# A nanobody against a helical surface of an Hpt domain

The target is an Hpt domain-containing protein from Cognatishimia, possibly represented here by a single domain. Its site lies on helices, where acidic side chains mix with nonpolar ones.

Target sequence: MMQGTEADKSAILQAGLAKIRERFISSIDGRIEEFCALLERLENPETEESACLDIRAEAHKLHGICGSVGFPRMGALAAQLEQHIDSLVAGPRPLNTDFVDELLNTLMDEMEQSLDGAA

Starting nanobody: QVQLQESGGGLVQAGGSLKLSCTASGLTSSIKTMGWFRQIARKKREFVASIRSVTGGTNYLDSVKGRFIISRDDAKNTLYLQMNSLKPEDTAVYYCAANLYYSSKITVEDVDYWGQGTQVTVSS

Structure prediction before any mutation:
């Protein structure tokens, strides 16, 4: 019974990572819906700043997951969006959210493409 | 590029129904939102309805809510507008529209591609 323990641990880890990746891919449509709803709030001056903060929170969660499930480009875009919003909200008012819209659209394009790879 | 072609316009009596179709061709995978606008004589084009390609989320002009239903057949790249309980005020040229960006609503200024338009005439 030599060395079967290391191969068993590796197989268990890979199966666990595959399940996390599968659940992540299945969540993509819902995440896009949430981002689209936040774009609506972003267009309303009364909700614009809270929408930015909520977009940042969702991007932060997405960035945290992407590294472990093998979506490095999506993770990089999510991090860029988060960093931009951090800089934006630290700066003067009124917020210029044009680049938030642009980055979020780029991120959602990448999220959409992850569905094509989910065979 | 994207090409849009409408069909289904015509003459209908008030209270009647009509279904518009718009077939999209070309680089259709880039389309994020499709919709319908209308132009009543001597007025600017006004938003009627839209549907988001990925989520299926819809939006409607208040005056058509409950009467008009937007839908999409992804397999055919075809957008529909089912128009019920038609009124003379609905008489217009109806345009199919497509936008390449995620947004809450599309505006005339945001539309990336227009169809040629189809005439709907509602007689009293």

Every structure and outcome here comes from computational prediction, not from binding measurements. Residues are numbered sequentially along each chain, without an antibody numbering scheme.

All three of the binder's complementarity-determining loops (CDRs) start at the interface: CDR1 through Lys32, CDR2 through Arg52, Val54 and Thr55, and CDR3 through Tyr102 and Ser104. Each design is made from the running best and compared with it, and its mutations carry forward only if it becomes the new running best.

## The loops facing target Ile32, Cys36 and Asp109

With Y102P, the modelled interface deteriorates. Binder Tyr102 rests against target Ile32, Cys36 and Met108 and makes a backbone hydrogen bond to Asn105. The variant cannot be placed reliably, perhaps because proline removes the aromatic ring and constrains the backbone.

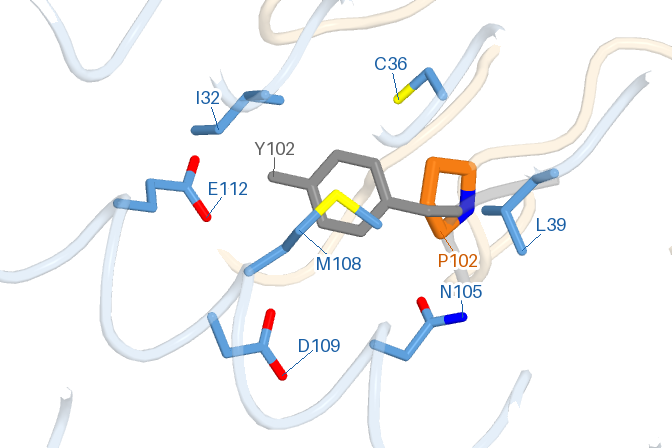
Y102P is laid onto the earlier pose, with the old side chain gray, the new one orange and target residues, including Ile32, Cys36 and Met108, blue. Throughout, dashed lines are the polar contacts of just the one model drawn; the text counts only contacts that most of the models share.

K32N makes the modelled interface deteriorate. Binder Lys32 forms salt bridges with target Asp109 and Glu112, and no dependable pose emerges without it. Asparagine, shorter and neutral, probably cannot replace that charge pairing.

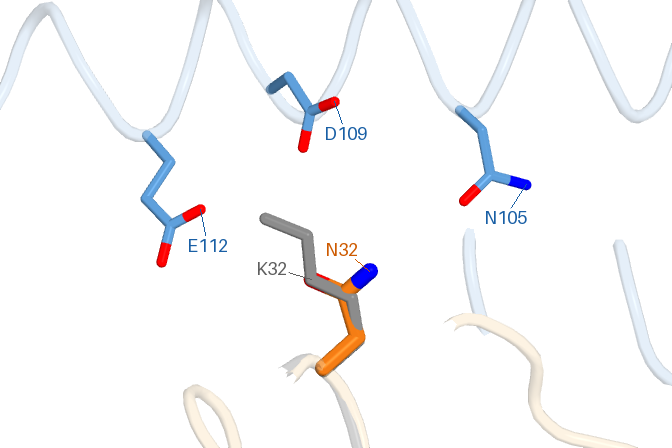
K32N is overlaid on the earlier pose beside target Asn105, Asp109 and Glu112.

Under R52G/Y101F, the modelled interface deteriorates. Beforehand, binder Arg52 lies against target Cys36 and binder Tyr101 grazes target Asn105; afterward, the placement is uncertain. Removing arginine's side chain is the bigger chemical change, but neither mutation is tested alone.

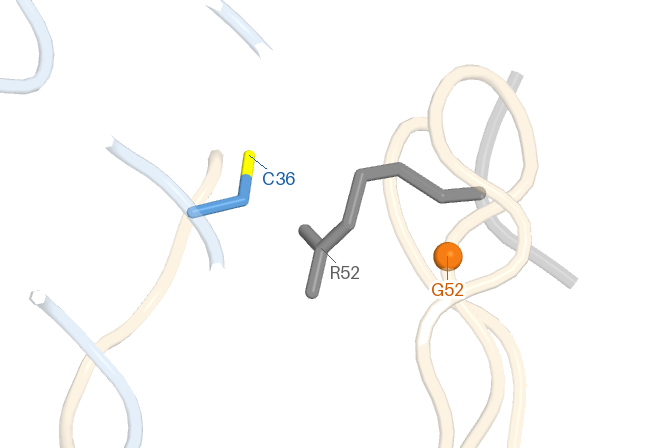
R52G is shown with target Cys36.

Y101W/Y102W leaves the modelled interface about the same. Binder Trp101 meets target Asn105 more fully, while binder Trp102 keeps the tyrosine's contacts, adds packing with target Asn105 and Glu112, and hydrogen-bonds to Asp109. Larger rings seem to fit, yet extra contacts need not bring a gain.

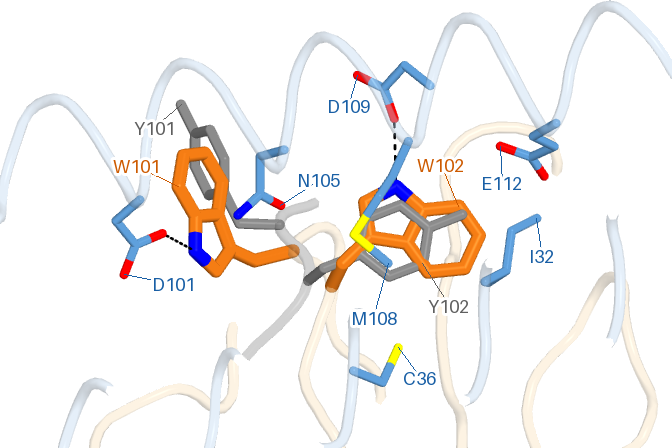
Y101W/Y102W appears among target Ile32, Cys36, Asn105, Met108 and Asp109.

## CDR2 and the acidic surface around target Glu33

With G57K, the modelled interface improves, and this design becomes the running best. Binder Gly57 has no consistent partner, whereas Lys57 reaches target Glu33. A long, positive side chain plausibly suits this acidic spot, although no salt bridge from it appears at this stage.

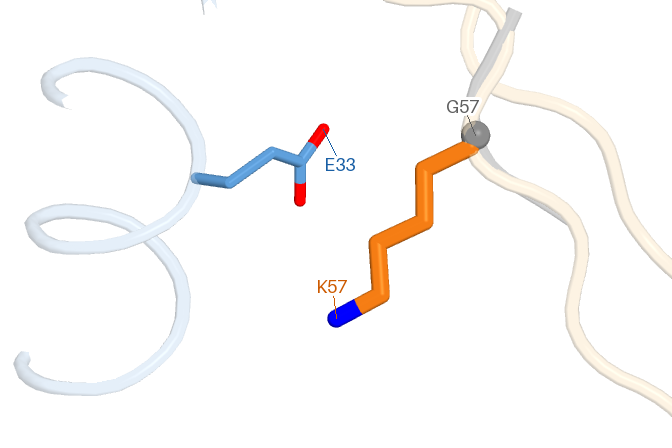
G57K is shown near target Glu33, with the old binder laid onto the new pose.

The modelled interface is essentially unchanged by V54I/Y101V. Binder position 54 still touches target Glu112, and binder position 101 still only brushes target Asn105, suggesting that both tolerate some variation. Elsewhere, binder Arg52 loses its packing against target Glu33.

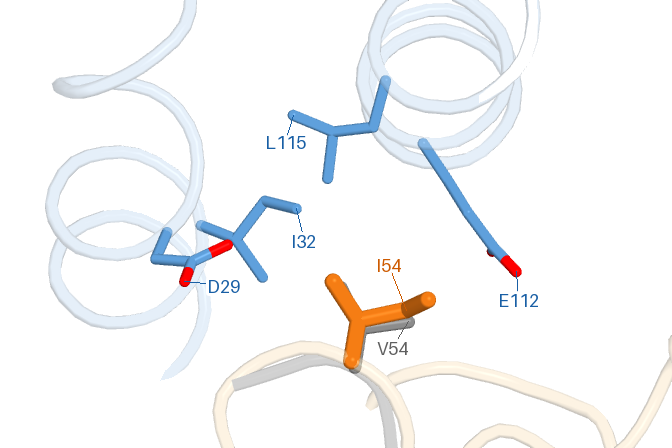
V54I is drawn with target Asp29, Ile32, Glu112 and Leu115.

K57V/Y102D makes the modelled interface deteriorate sharply, leaving no trustworthy pose. The binder gives up both the lysine beside target Glu33 and the ring against target Ile32, Cys36 and Met108, whose tyrosine by now also hydrogen-bonds to Glu112. Aspartate probably suits neither the nonpolar patch nor its acidic rim, though either mutation may contribute.

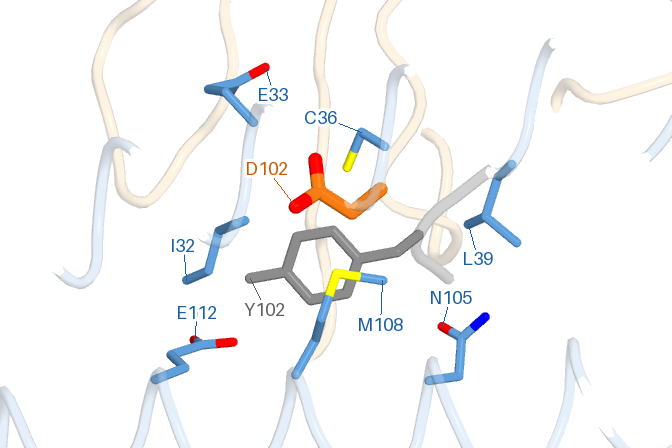
Y102D is laid onto the earlier pose near target Ile32, Cys36, Met108 and Glu112.

For V54P/S104D, the modelled interface deteriorates greatly. In the running best, binder Val54 meets target Glu112 and binder Ser104 meets target Glu40; the variant's position is unresolved. Aspartate may be repelled by Glu40, and proline may distort CDR2.

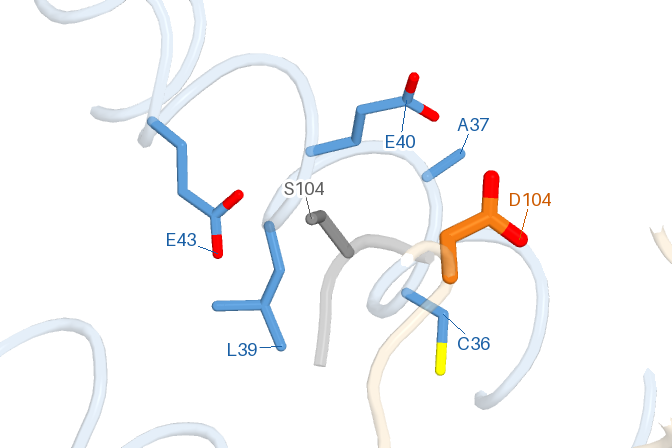
S104D is shown beside target Leu39, Glu40 and Glu43.

The modelled interface deteriorates with R52I. Binder Arg52 now lies against target Glu33 and Cys36 and forms a salt bridge with the glutamate. Isoleucine yields no reliable placement, and this single mutation suggests that arginine's charge, reach or both matter.

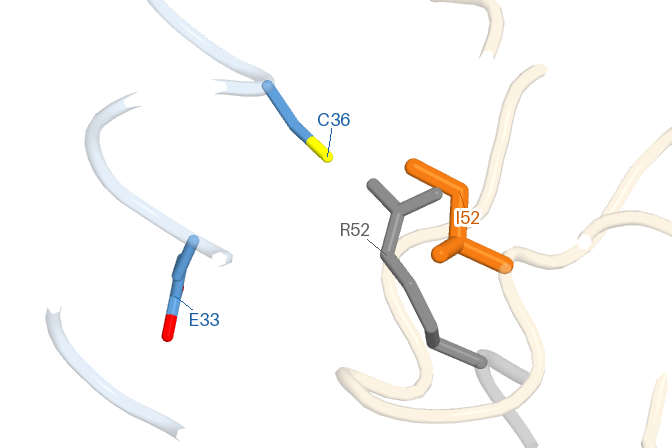
R52I appears with target Glu33 and Cys36.

## CDR3 between target Glu40 and Asn105

S103R/S104A improves the modelled interface and becomes the running best. Binder Ser103 skims target Cys36 and Leu39, while Arg103 skims only Leu39. Binder Ala104 keeps serine's contact with target Glu40 and adds Leu39 and Glu43. Either closer packing or added positive charge near these acids could explain the gain.

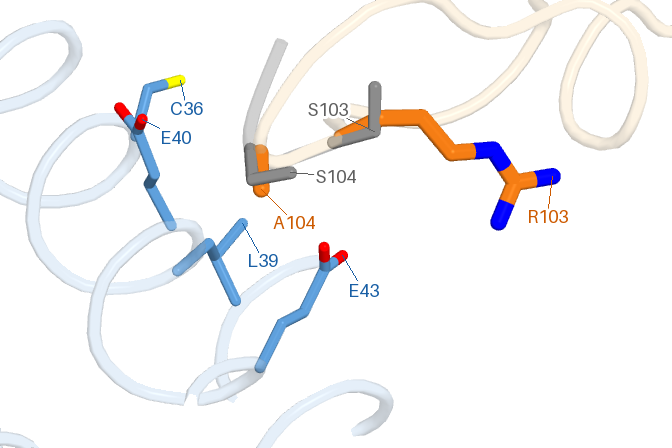
S103R/S104A is drawn with target Cys36, Leu39, Glu40 and Glu43.

With Y101R/Y102W, the modelled interface improves, and both mutations carry forward. Where binder Tyr101 hardly reaches target Asn105, Arg101 lies against it and forms a salt bridge with target Asp101. Binder Trp102 retains target Ile32, Met108 and the backbone bond to Asn105, gains packing with Asn105 and Glu112, loses Cys36, and hydrogen-bonds to Asp109 instead of Glu112. Since Y101W/Y102W brings no gain, arginine is a tempting explanation, but the two backgrounds differ.

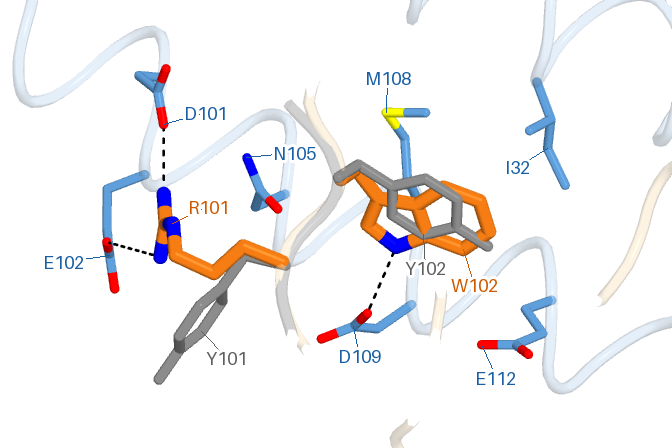
Y101R/Y102W is shown with target Ile32, Asp101, Asn105, Met108 and Asp109.

After V54L/R101Y, the modelled interface holds roughly steady. Binder Leu54 keeps target Glu112 and adds Leu115, while binder Tyr101 loses the bridge to target Asp101 and only grazes Asn105. Binder Thr55 also leaves target Ile32. Gains and losses may cancel, or the bridge may matter little.

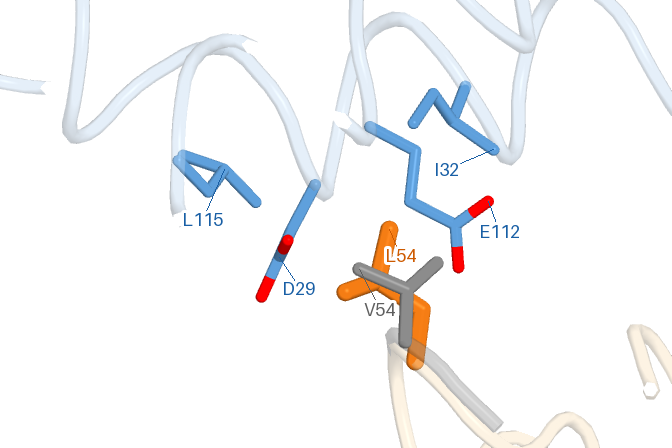
V54L appears beside target Asp29, Ile32, Glu112 and Leu115.

## The central patch and its surrounding loops

I31V/T55K causes the modelled interface to deteriorate. Binder position 31 has no stable contact in either form. Binder Thr55 touches target Asp29, Ile32 and Glu33, hydrogen-bonding to the last, whereas Lys55 keeps only Asp29. Binder Lys57 also loses target Glu33, although binder Ser53 gains a hydrogen bond to target Glu112 and binder Val54 reaches target Asp29. Added positive charge apparently does not make up for local fit.

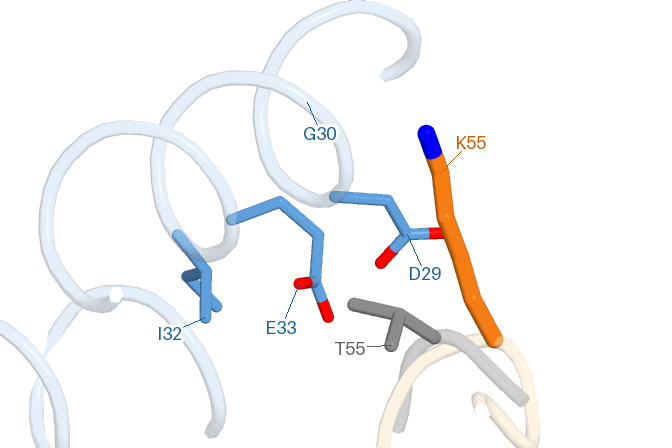
T55K is shown with target Asp29, Ile32 and Glu33.

The modelled interface deteriorates severely with T55V/W102Q, and no convincing pose remains. Valine lacks the hydroxyl that binder Thr55 can offer target Glu33, and glutamine lacks the broad ring that binder Trp102 sets against target Ile32 and Met108. Either loss could be responsible.

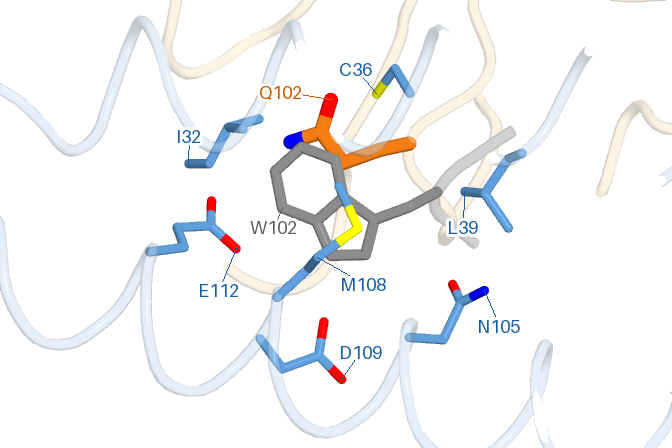
W102Q is overlaid on the earlier pose near target Ile32, Asn105, Met108 and Asp109.

With K32R/W102L, the modelled interface deteriorates steeply, and the variant's contacts cannot be assigned reliably. Arginine preserves the charge that binder Lys32 presents to target Asp109 and Glu112, but changes its shape. Leucine is smaller than binder Trp102 and has no side-chain donor for target Asp109. Nonpolar character alone may be insufficient there, though the two effects are not separated.

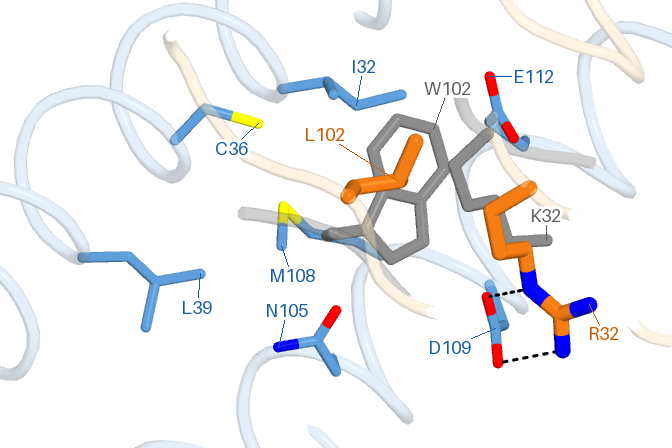
K32R/W102L is drawn with target Ile32, Met108, Asp109 and Glu112.

A104W makes the modelled interface deteriorate greatly. Binder Ala104 touches target Glu40, while Trp104 contacts Cys36, Ala37 and Glu40 and hydrogen-bonds to the last. These added contacts do not explain the decline; the bulky ring may disturb how the loop sits.

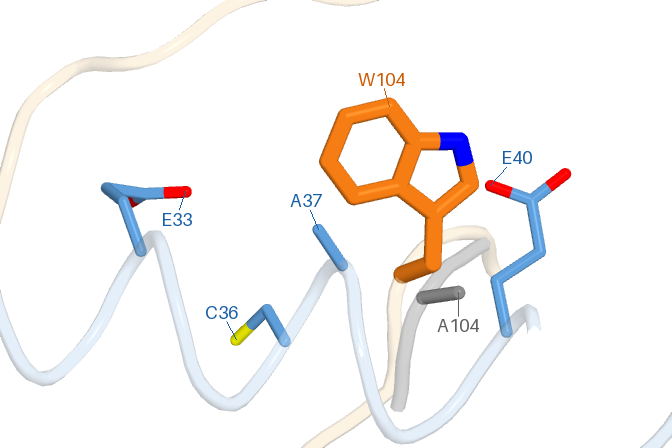
A104W is shown beside target Cys36, Ala37 and Glu40.

T33L/I106M improves the modelled interface and becomes the running best. Neither binder position touches the target consistently, before or after, so contacts offer no explanation. An indirect effect on loop shape is possible.

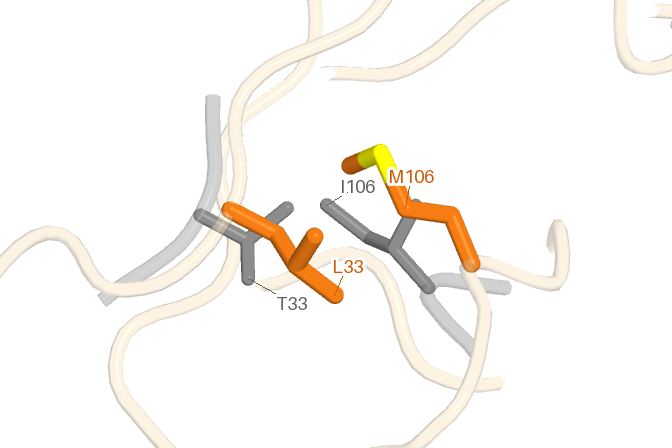
T33L/I106M is shown with no target residue close enough to draw.

## The whole interface

This last design is the overall best, carrying T33L/G57K/Y101R/Y102W/S103R/S104A/I106M. Its modelled interface improves greatly on the starting one and is predicted with confidence.

Final sequence: QVQLQESGGGLVQAGGSLKLSCTASGLTSSIKLMGWFRQIARKKREFVASIRSVTGKTNYLDSVKGRFIISRDDAKNTLYLQMNSLKPEDTAVYYCAANLRWRAKMTVEDVDYWGQGTQVTVSS

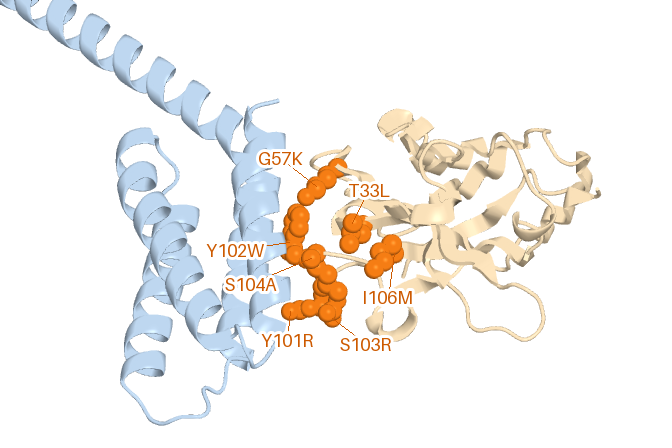
The final complex shows the target in pale blue, the binder in pale orange and the side chains that differ from the start as orange spheres.

The predictions favor a large aromatic residue at binder position 102, covering target Ile32, Cys36 and Met108, with a backbone hydrogen bond to Asn105. Tyrosine and tryptophan both serve.

Around that ring, they favor positive side chains placed to meet particular acids. In the final model, binder Lys32 pairs with target Asp109 and Glu112, and binder Arg52 and Lys57 pair with target Glu33; single mutations support all three choices. Binder Arg101, Arg103 and Lys105 bridge to target Asp101, Glu43 and Glu40, respectively, though their individual value is untested. Small residues complete the fit, with binder Thr55 hydrogen-bonding to target Glu33 and binder Ala104 beside target Glu40.

On the binder, the predictions argue against proline at 102, tryptophan at 104 and removing the charge at 32 or 52. Less certainly, because the evidence comes from paired mutations, they also discourage other nonaromatic residues at 102, aspartate at 104, proline at 54 and replacing Thr55.